# Reshaping a minibinder against a peptidase A2 domain

The target was a peptidase A2 domain-containing protein from Chloroflexota.

Target sequence: MSVTFAYDATYPGPALPVLEFIIAATDAEQAQTVVGLVDSGADGTLIPAAILHAIGARKIDEAWARTVSGERYPVSIFVVTLTIGDYTLPDVELLANDRTDEIIVGRDVLNQLIVTLNGPAALLEVSA

Starting minibinder sequence: RKFESKYEAMRVVFKAMGENSVIPNEEYQELKSRFEERDGELTAEEIERIFREHGYDDEEVFERIREAMQ

Computed backbone of the complex, before any changes:
Amino acid sequence: MSVTFAYDATYPGPALPVLEFIIAATDAEQAQTVVGLVDSGADGTLIPAAILHAIGARKIDEAWARTVSGERYPVSIFVVTLTIGDYTLPDVELLANDRTDEIIVGRDVLNQLIVTLNGPAALLEVSA
Amino acid sequence: RKFESKYEAMRVVFKAMGENSVIPNEEYQELKSRFEERDGELTAEEIERIFREHGYDDEEVFERIREAMQ
């Protein structure tokens, strides 16, 4: 079974491939529906820290990340459950975004899915 | 031995399933409900029974769960 998402055409450049998903803490019912940029160039998924705190997600680790200029900074790793279309990814360890409000879906998630970018239709199709 | 909480049980179990742990929504909700029902009392044997009832039968995963509970 697949689900389809429209690109974000409100972006002033070329329309962005985005997907909608539900994010929740592993053992909780509180969740949020969010929209993230599909970015196959990103190793990991980034979720704004405010969202992670609001859903009560648990911090499980820390790591170091680098800015474009090479400066190192600590990032927190949280564990969540993601629901995308008809499928659940029950245990995703992802990065807290303390620097921007961007929601980025990286290869840690995308590699678990069949994702089709249909540019002429401006549609993203997701199945598993 | 028993998991101390449903959180611990869910973490251990779904990590043992690895990167290919994408589950249909209805199956996930049913498994979650079974874990909640047995919160604080789940054993590896009970988890294996629950998974087999849902058609999941992966001995490598079950061995990893048993090892995590040692």

Every structure and binding outcome described here came from computational prediction, not from measurement.

## Helix 1 and the loop that follows it

The first mutant, Lys6→Glu/Arg11→Asn, was far inferior to the starting design by the score. In the binder's first helix, Lys6 had lain against target Asp27 and hydrogen-bonded to its backbone, while Arg11 had formed salt bridges with target Asp91 and Glu93. The mutant could not be placed reliably. Removing positive charge opposite these carboxylates and adding a negative one was probably costly, and the starting design remained the incumbent.

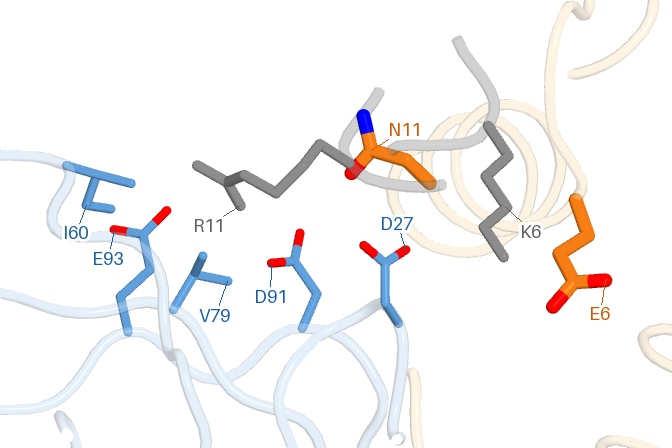
Lys6→Glu/Arg11→Asn, with old side chains in gray, new ones in orange, and target residues including Asp27, Asp91 and Glu93 in blue. Throughout, dashed lines are the polar contacts of just the one model drawn; some don't hold up in repeat predictions, and the text doesn't count them.

Arg11→His/Glu19→Asp was predicted to bind more weakly than the incumbent. Binder His11 hydrogen-bonded to target Asp91, but the salt bridges and the packing on target Val79 were gone, and binder Lys6 no longer rested on target Asp27. Loop position 19 only grazed target Gln112 with either residue. The likelier cause was therefore the histidine, which is shorter than arginine and mostly neutral.

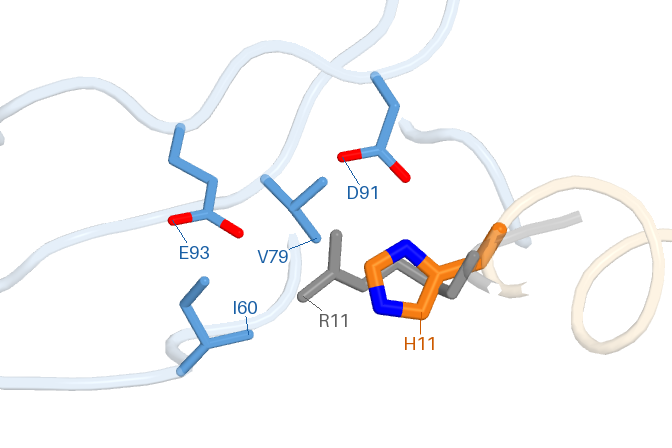
Arg11→His beside target Ile60, Val79, Asp91 and Glu93.

Lys6→Phe/Ile23→Met was superior by the score and became the incumbent. The local contacts did not explain why: binder Phe6 merely brushed target Thr26 and Asp27, while Met23 kept the main-chain hydrogen bond to target Thr88 but lost the packing on target Pro90. Elsewhere, binder Val22 gained contact with target Ala128, and binder Glu36 no longer sat near the like charge of target Glu29. Those shifts may have helped, though neither swap could be credited alone.

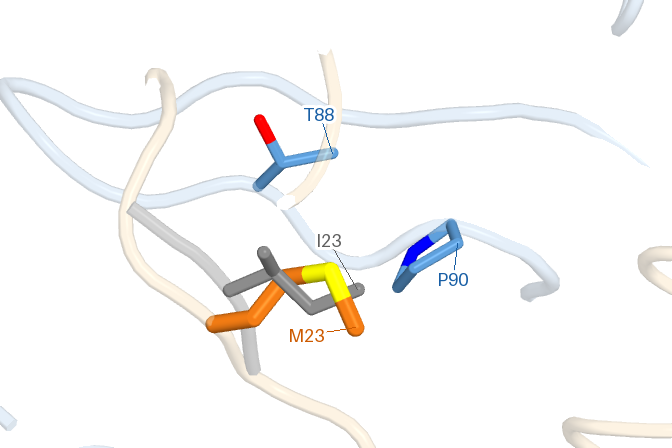
Ile23→Met beside target Thr88 and Pro90.

With Tyr7→Asn/Glu19→Ile, predicted binding was much weaker, and no dependable pose emerged. Binder Tyr7 had spread across target Thr26, Arg58 and Val79, whereas binder Glu19 had scarcely reached target Gln112. A small amide cannot cover the surface that an aromatic ring does, which made the loss of tyrosine the stronger suspect.

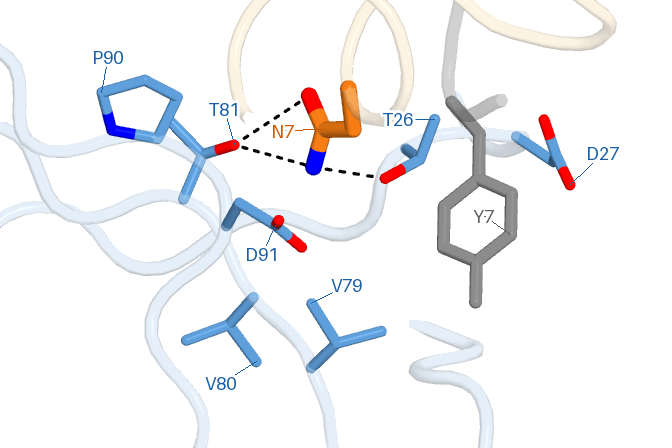
Tyr7→Asn among target residues including Thr26, Asp27, Val79 and Pro90.

The score put Arg11→Lys/Val22→Ser far below the incumbent, and the binder's placement became uncertain. In the loop, Val22 had nestled against target Tyr87, Leu89, Gln112 and Ala128, a largely nonpolar patch where a serine hydroxyl would presumably be poorly satisfied. Lysine kept the charge at binder position 11 but lacked arginine's reach and broad hydrogen-bonding head. Either swap could have done the damage.

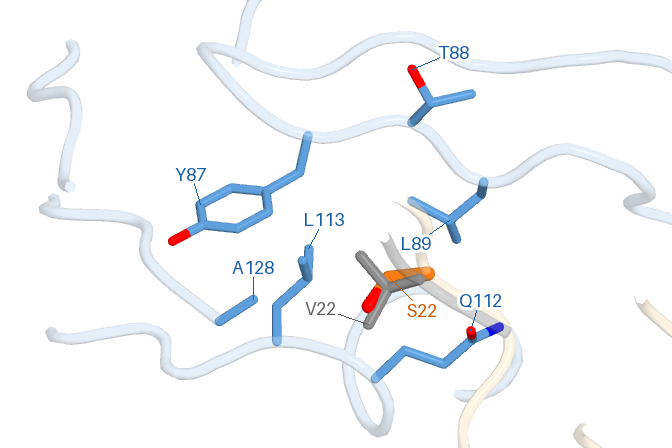
Val22→Ser, laid onto the earlier design's pose, near target Tyr87, Leu89, Gln112 and Ala128.

Phe6→Tyr/Met23→Lys was predicted to bind far more weakly and gave no trustworthy complex. The old contacts offered little explanation, since binder Phe6 had only skimmed target Thr26 and Asp27, and binder Met23 had held target Thr88 through its backbone. A charged side chain may have been unwelcome in this part of the loop, but that was only a guess.

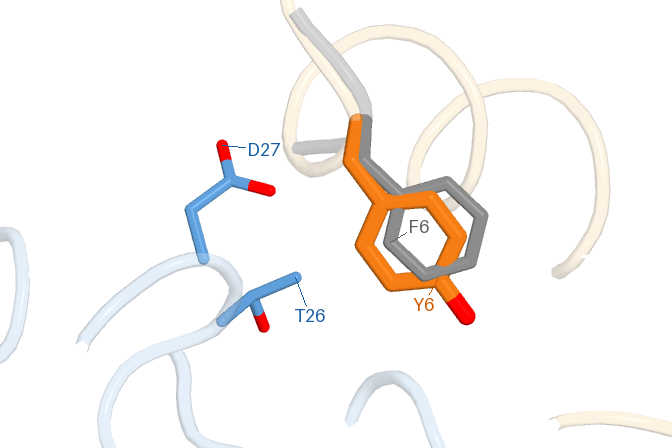
Phe6→Tyr, superposed on the earlier design's pose, beside target Thr26 and Asp27.

## Facing the target from Gly85 to Glu93

Phe14→Tyr/Asn25→Leu came out far inferior by the score, with no settled binding mode. On helix 1, Phe14 had rested on target Pro90 and Asp91. On helix 2, Asn25 had hydrogen-bonded to the target backbone from Gly85 through Thr88, and to the Thr88 side chain. A leucine side chain can make no such bonds, which probably mattered more than the hydroxyl added at binder position 14.

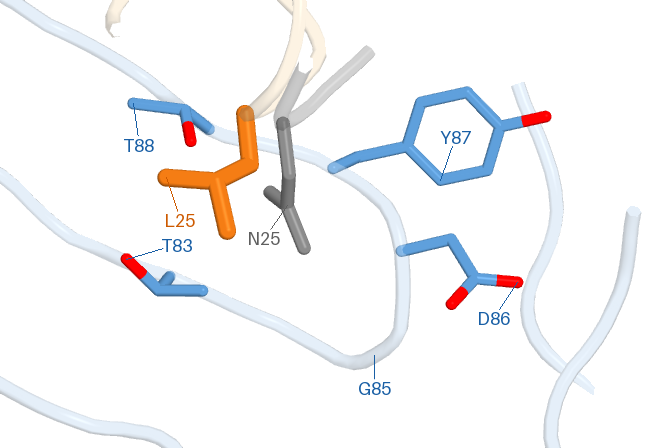
Asn25→Leu, laid onto the earlier design's pose, with target Gly85, Asp86, Tyr87 and Thr88.

For Glu19→Tyr/Met23→Tyr, the prediction was much weaker binding. Binder Glu19 had been at the fringe near target Gln112, and Met23 had made a main-chain bond to target Thr88 that tyrosine could in principle keep. The bulky rings may have disturbed the loop, but without a reliable model the cause stayed open.

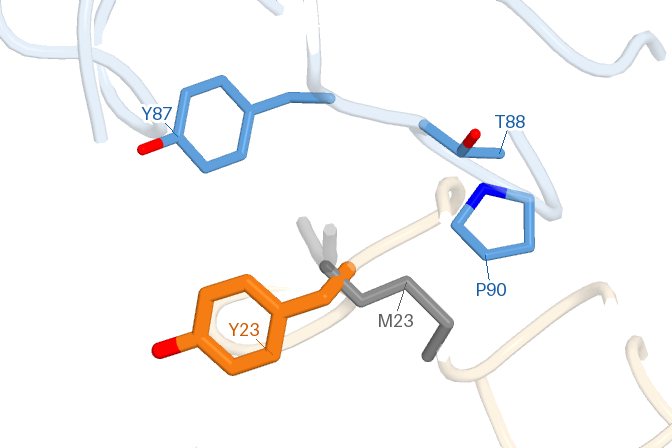
Met23→Tyr, overlaid on the earlier design's pose, near target Tyr87, Thr88 and Pro90.

Phe14→Arg/Glu19→Lys was predicted to bind more tightly, and both swaps were carried forward. Where phenylalanine had simply leaned on target Pro90 and Asp91, binder Arg14 formed salt bridges with target Asp91 and Glu93 and hydrogen-bonded to the Asp91 backbone. Binder Met10 picked up target Pro90, although binder Arg11 left target Val79 and binder Lys15 lost its bridge to Glu93. Binder Lys19 stayed peripheral, so the arginine's fit to the acidic patch was the more plausible source of the gain, though it was not tested alone.

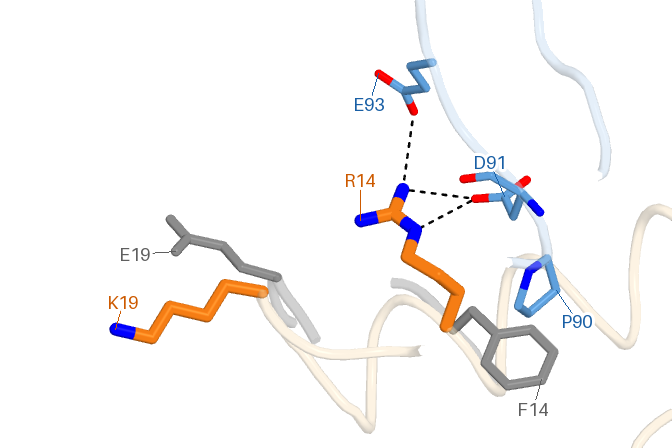
Phe14→Arg/Glu19→Lys with target Pro90, Asp91 and Glu93.

Against the new incumbent, Tyr7→Trp/Tyr28→Val was far inferior by the score and found no convincing pose. Binder Tyr28 had reached from helix 2 to cover target Thr81, Thr88 and Pro90, a span that valine was probably too short for. The larger ring at binder position 7 may also have unsettled the packing on target Thr26, Arg58 and Val79.

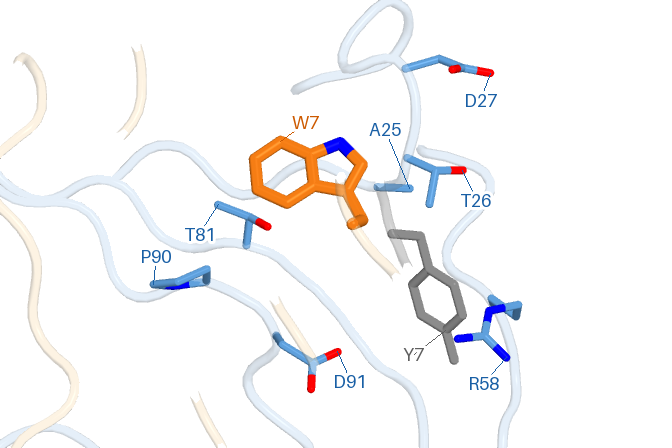
Tyr7→Trp among target residues including Thr26, Asp27, Arg58 and Pro90.

Phe6→Met/Met23→Leu gave much weaker predicted binding. Binder Met6 still touched target Thr26 but lacked the backbone hydrogen bond to target Asp27 that Phe6 made in this incumbent. Binder Leu23 kept the main-chain bond to target Thr88, yet missed target Pro90, which Met23 had by now come to touch. Its neighbor Val22 also lost target Ala128 and its hydrogen bond to target Gln112, suggesting that even mild hydrophobic exchanges could alter how the loop was seated.

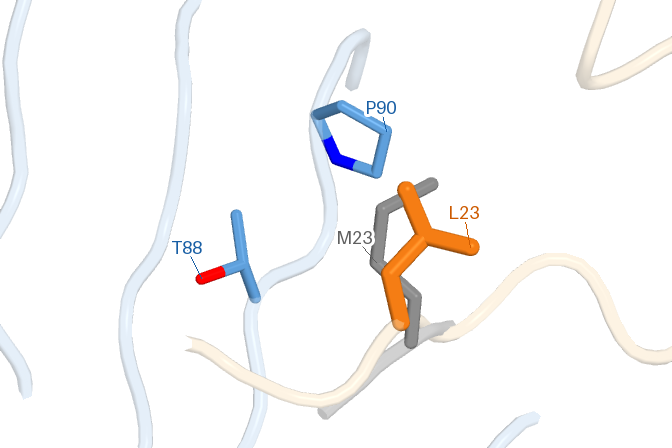
Met23→Leu next to target Thr88 and Pro90.

By the score, Tyr7→Trp/Arg11→Asn was greatly inferior. Binder Trp7 reproduced the tyrosine's contacts, so the indole could at least be accommodated. Binder Asn11, however, gave up the salt bridges to target Asp91 and Glu93 for a hydrogen bond from its backbone to Asp91, and binder Arg14 lost its own Asp91 bridge. That pointed toward position 11, without clearing the tryptophan.

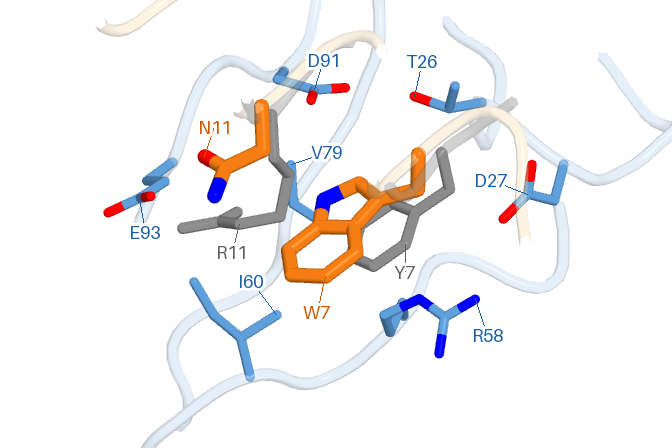
Tyr7→Trp/Arg11→Asn with target Thr26, Arg58, Val79, Asp91 and Glu93.

The mutant Arg11→Val/Arg14→Lys was expected to bind more weakly. Binder Val11 met target Asp91 only through its main chain. Binder Lys14 still lay against Asp91 and bonded to its backbone, but neither position formed a salt bridge any longer. New packing of binder Tyr7 on that aspartate did not make up the difference. In this setting, a positive charge alone did not seem to reproduce what arginine did.

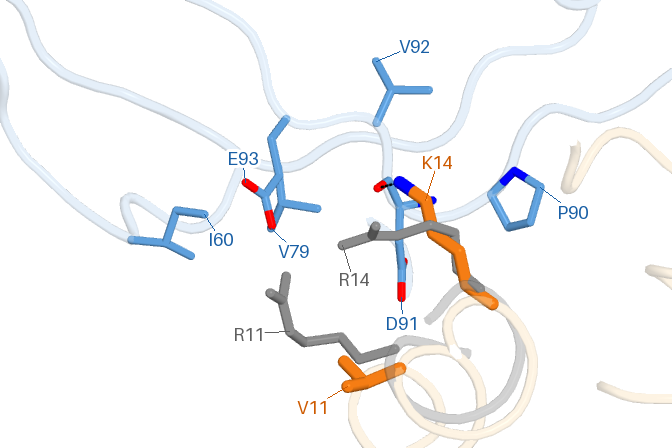
Arg11→Val/Arg14→Lys near target Val79, Pro90, Asp91 and Glu93.

## Helices 2 and 3

Lys19→Gln/Asn25→Tyr was far inferior by the score, and its position on the target was unresolved. Binder Lys19 had made only glancing contact with target Gln112, so suspicion fell on the loss of binder Asn25. Like leucine before it, tyrosine probably could not stand in for a compact amide bonded along the target backbone from Gly85 to Thr88.

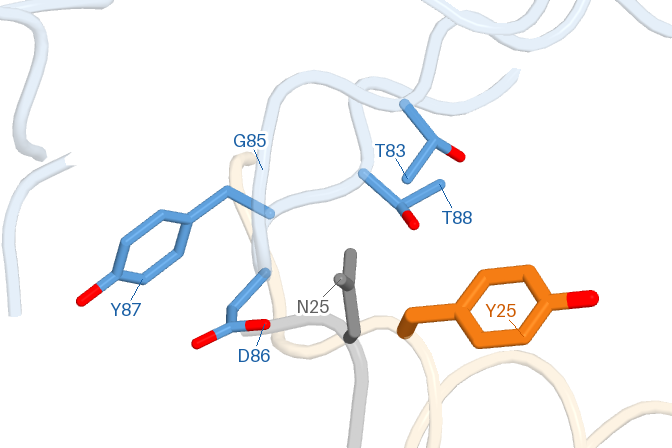
Asn25→Tyr beside target Thr83, Gly85, Asp86, Tyr87 and Thr88.

With Glu27→Met/Arg49→Glu, the binder was predicted to bind more tightly, and this mutant took over as the incumbent. Neither position 27 on helix 2 nor position 49 on helix 3 made a persistent contact with the target, before or after. Binder Met10 gained packing on target Thr26, while the backbones of binder Phe6 and Tyr7 lost their hydrogen bonds to target Asp27. The contacts gave no clear explanation, though an indirect effect on the helical bundle was possible.

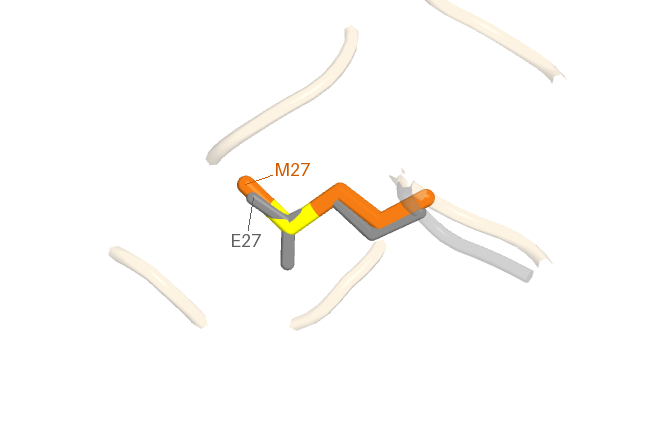
Glu27→Met, with no target residue close enough to be drawn.

## Back along helix 1 and its flanking loops

Arg14→Phe/Met23→Ile, which restored the starting residues at these positions, was predicted to bind much more weakly. Binder Ile23 kept methionine's contacts with target Thr88 and Pro90. Binder Phe14 settled on Pro90 but offered nothing to target Asp91 or Glu93. Further along the helix, Phe6 and Met10 lost target Thr26, and Tyr7 lost target Arg58. The pattern suggested that Arg14 had helped seat helix 1 as a whole.

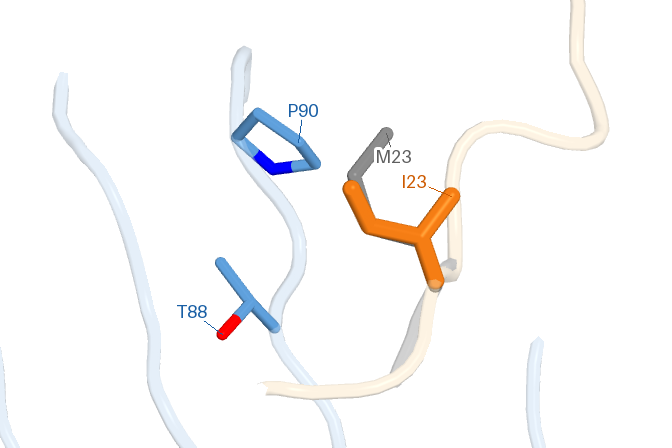
Met23→Ile alongside target Thr88 and Pro90.

Arg11→Asn/Ser21→His was inferior by the score. Binder His21 retained serine's hydrogen bonds to target Gln112, added packing on target Leu89 and Pro90, and bonded to the Pro90 backbone. Binder Phe6 and Tyr7 also regained their bonds to target Asp27. Yet the salt bridges from binder position 11 vanished, along with the one from Arg14 to target Asp91, and those losses apparently outweighed the added contacts.

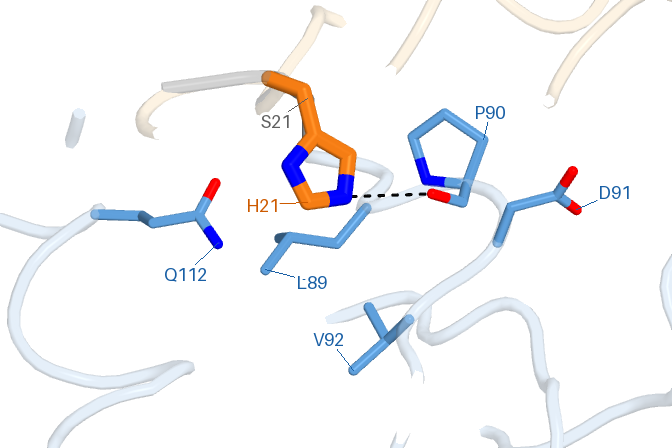
Ser21→His near target Leu89, Pro90, Asp91 and Gln112.

For Ser5→Glu/Arg11→Asn, predicted binding was far weaker. Binder Ser5 had skirted target Asp27 and Arg58, and Glu5 made no lasting contact, although binder Glu4 gained a salt bridge to Arg58. Binder Tyr7 traded that arginine for target Asp91, and Met10 lost target Thr26. Once again, the salt bridges of binder Arg11 disappeared together with Arg14's bridge to Asp91, suggesting that the arginines worked as a pair.

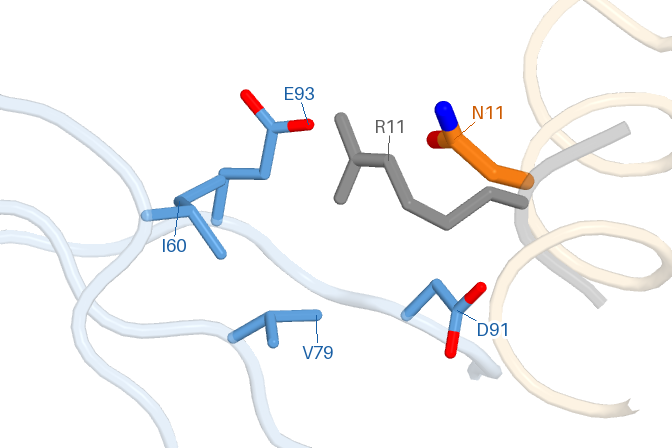
Arg11→Asn facing target Ile60, Val79, Asp91 and Glu93.

## The whole interface

The best design carried Lys6→Phe/Phe14→Arg/Glu19→Lys/Ile23→Met/Glu27→Met/Arg49→Glu. It was far superior to the starting design by the score, and its interface was predicted with confidence.

Final sequence: RKFESFYEAMRVVRKAMGKNSVMPNEMYQELKSRFEERDGELTAEEIEEIFREHGYDDEEVFERIREAMQ

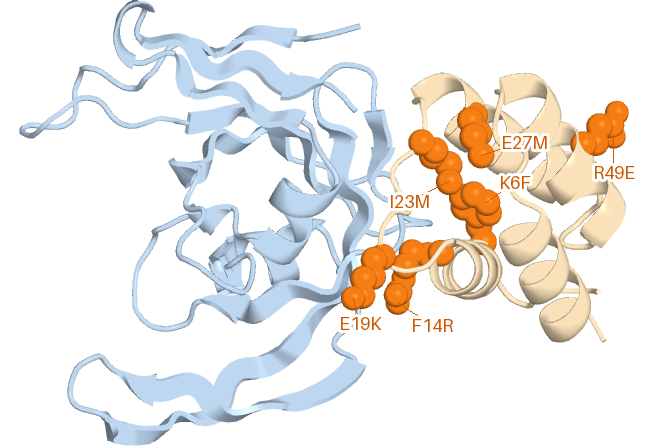
The final complex, with the target in pale blue, the binder in pale orange, and side chains that differ from the start as orange spheres.

The predictions favored arginines at binder positions 11 and 14, facing target Asp91 and Glu93. Every mutant that replaced either arginine fared worse, even with lysine. On the same helix, the favored design had an aromatic ring at position 7 over target Thr26, Arg58 and Val79, with nonpolar Phe6 and Met10 against Thr26.

In the binder's loop, the models favored a small hydrophobic residue, Val22, against target Tyr87, Leu89 and Ala128, with Ser21 bonding to target Gln112. Position 23 paired its backbone with target Thr88, and the preferred designs had methionine there. Helix 2 did best with the amide of Asn25 along target Gly85 to Thr88 and the ring of Tyr28 over target Thr81, Thr88 and Pro90.

Because swaps always came in pairs, these preferences remained inferences. On balance, the predictions argued against removing positive charge opposite target Asp91 and Glu93, shrinking the binder's tyrosines at 7 and 28, making its position 22 polar, or replacing its Asn25 with a hydrophobic or bulky side chain.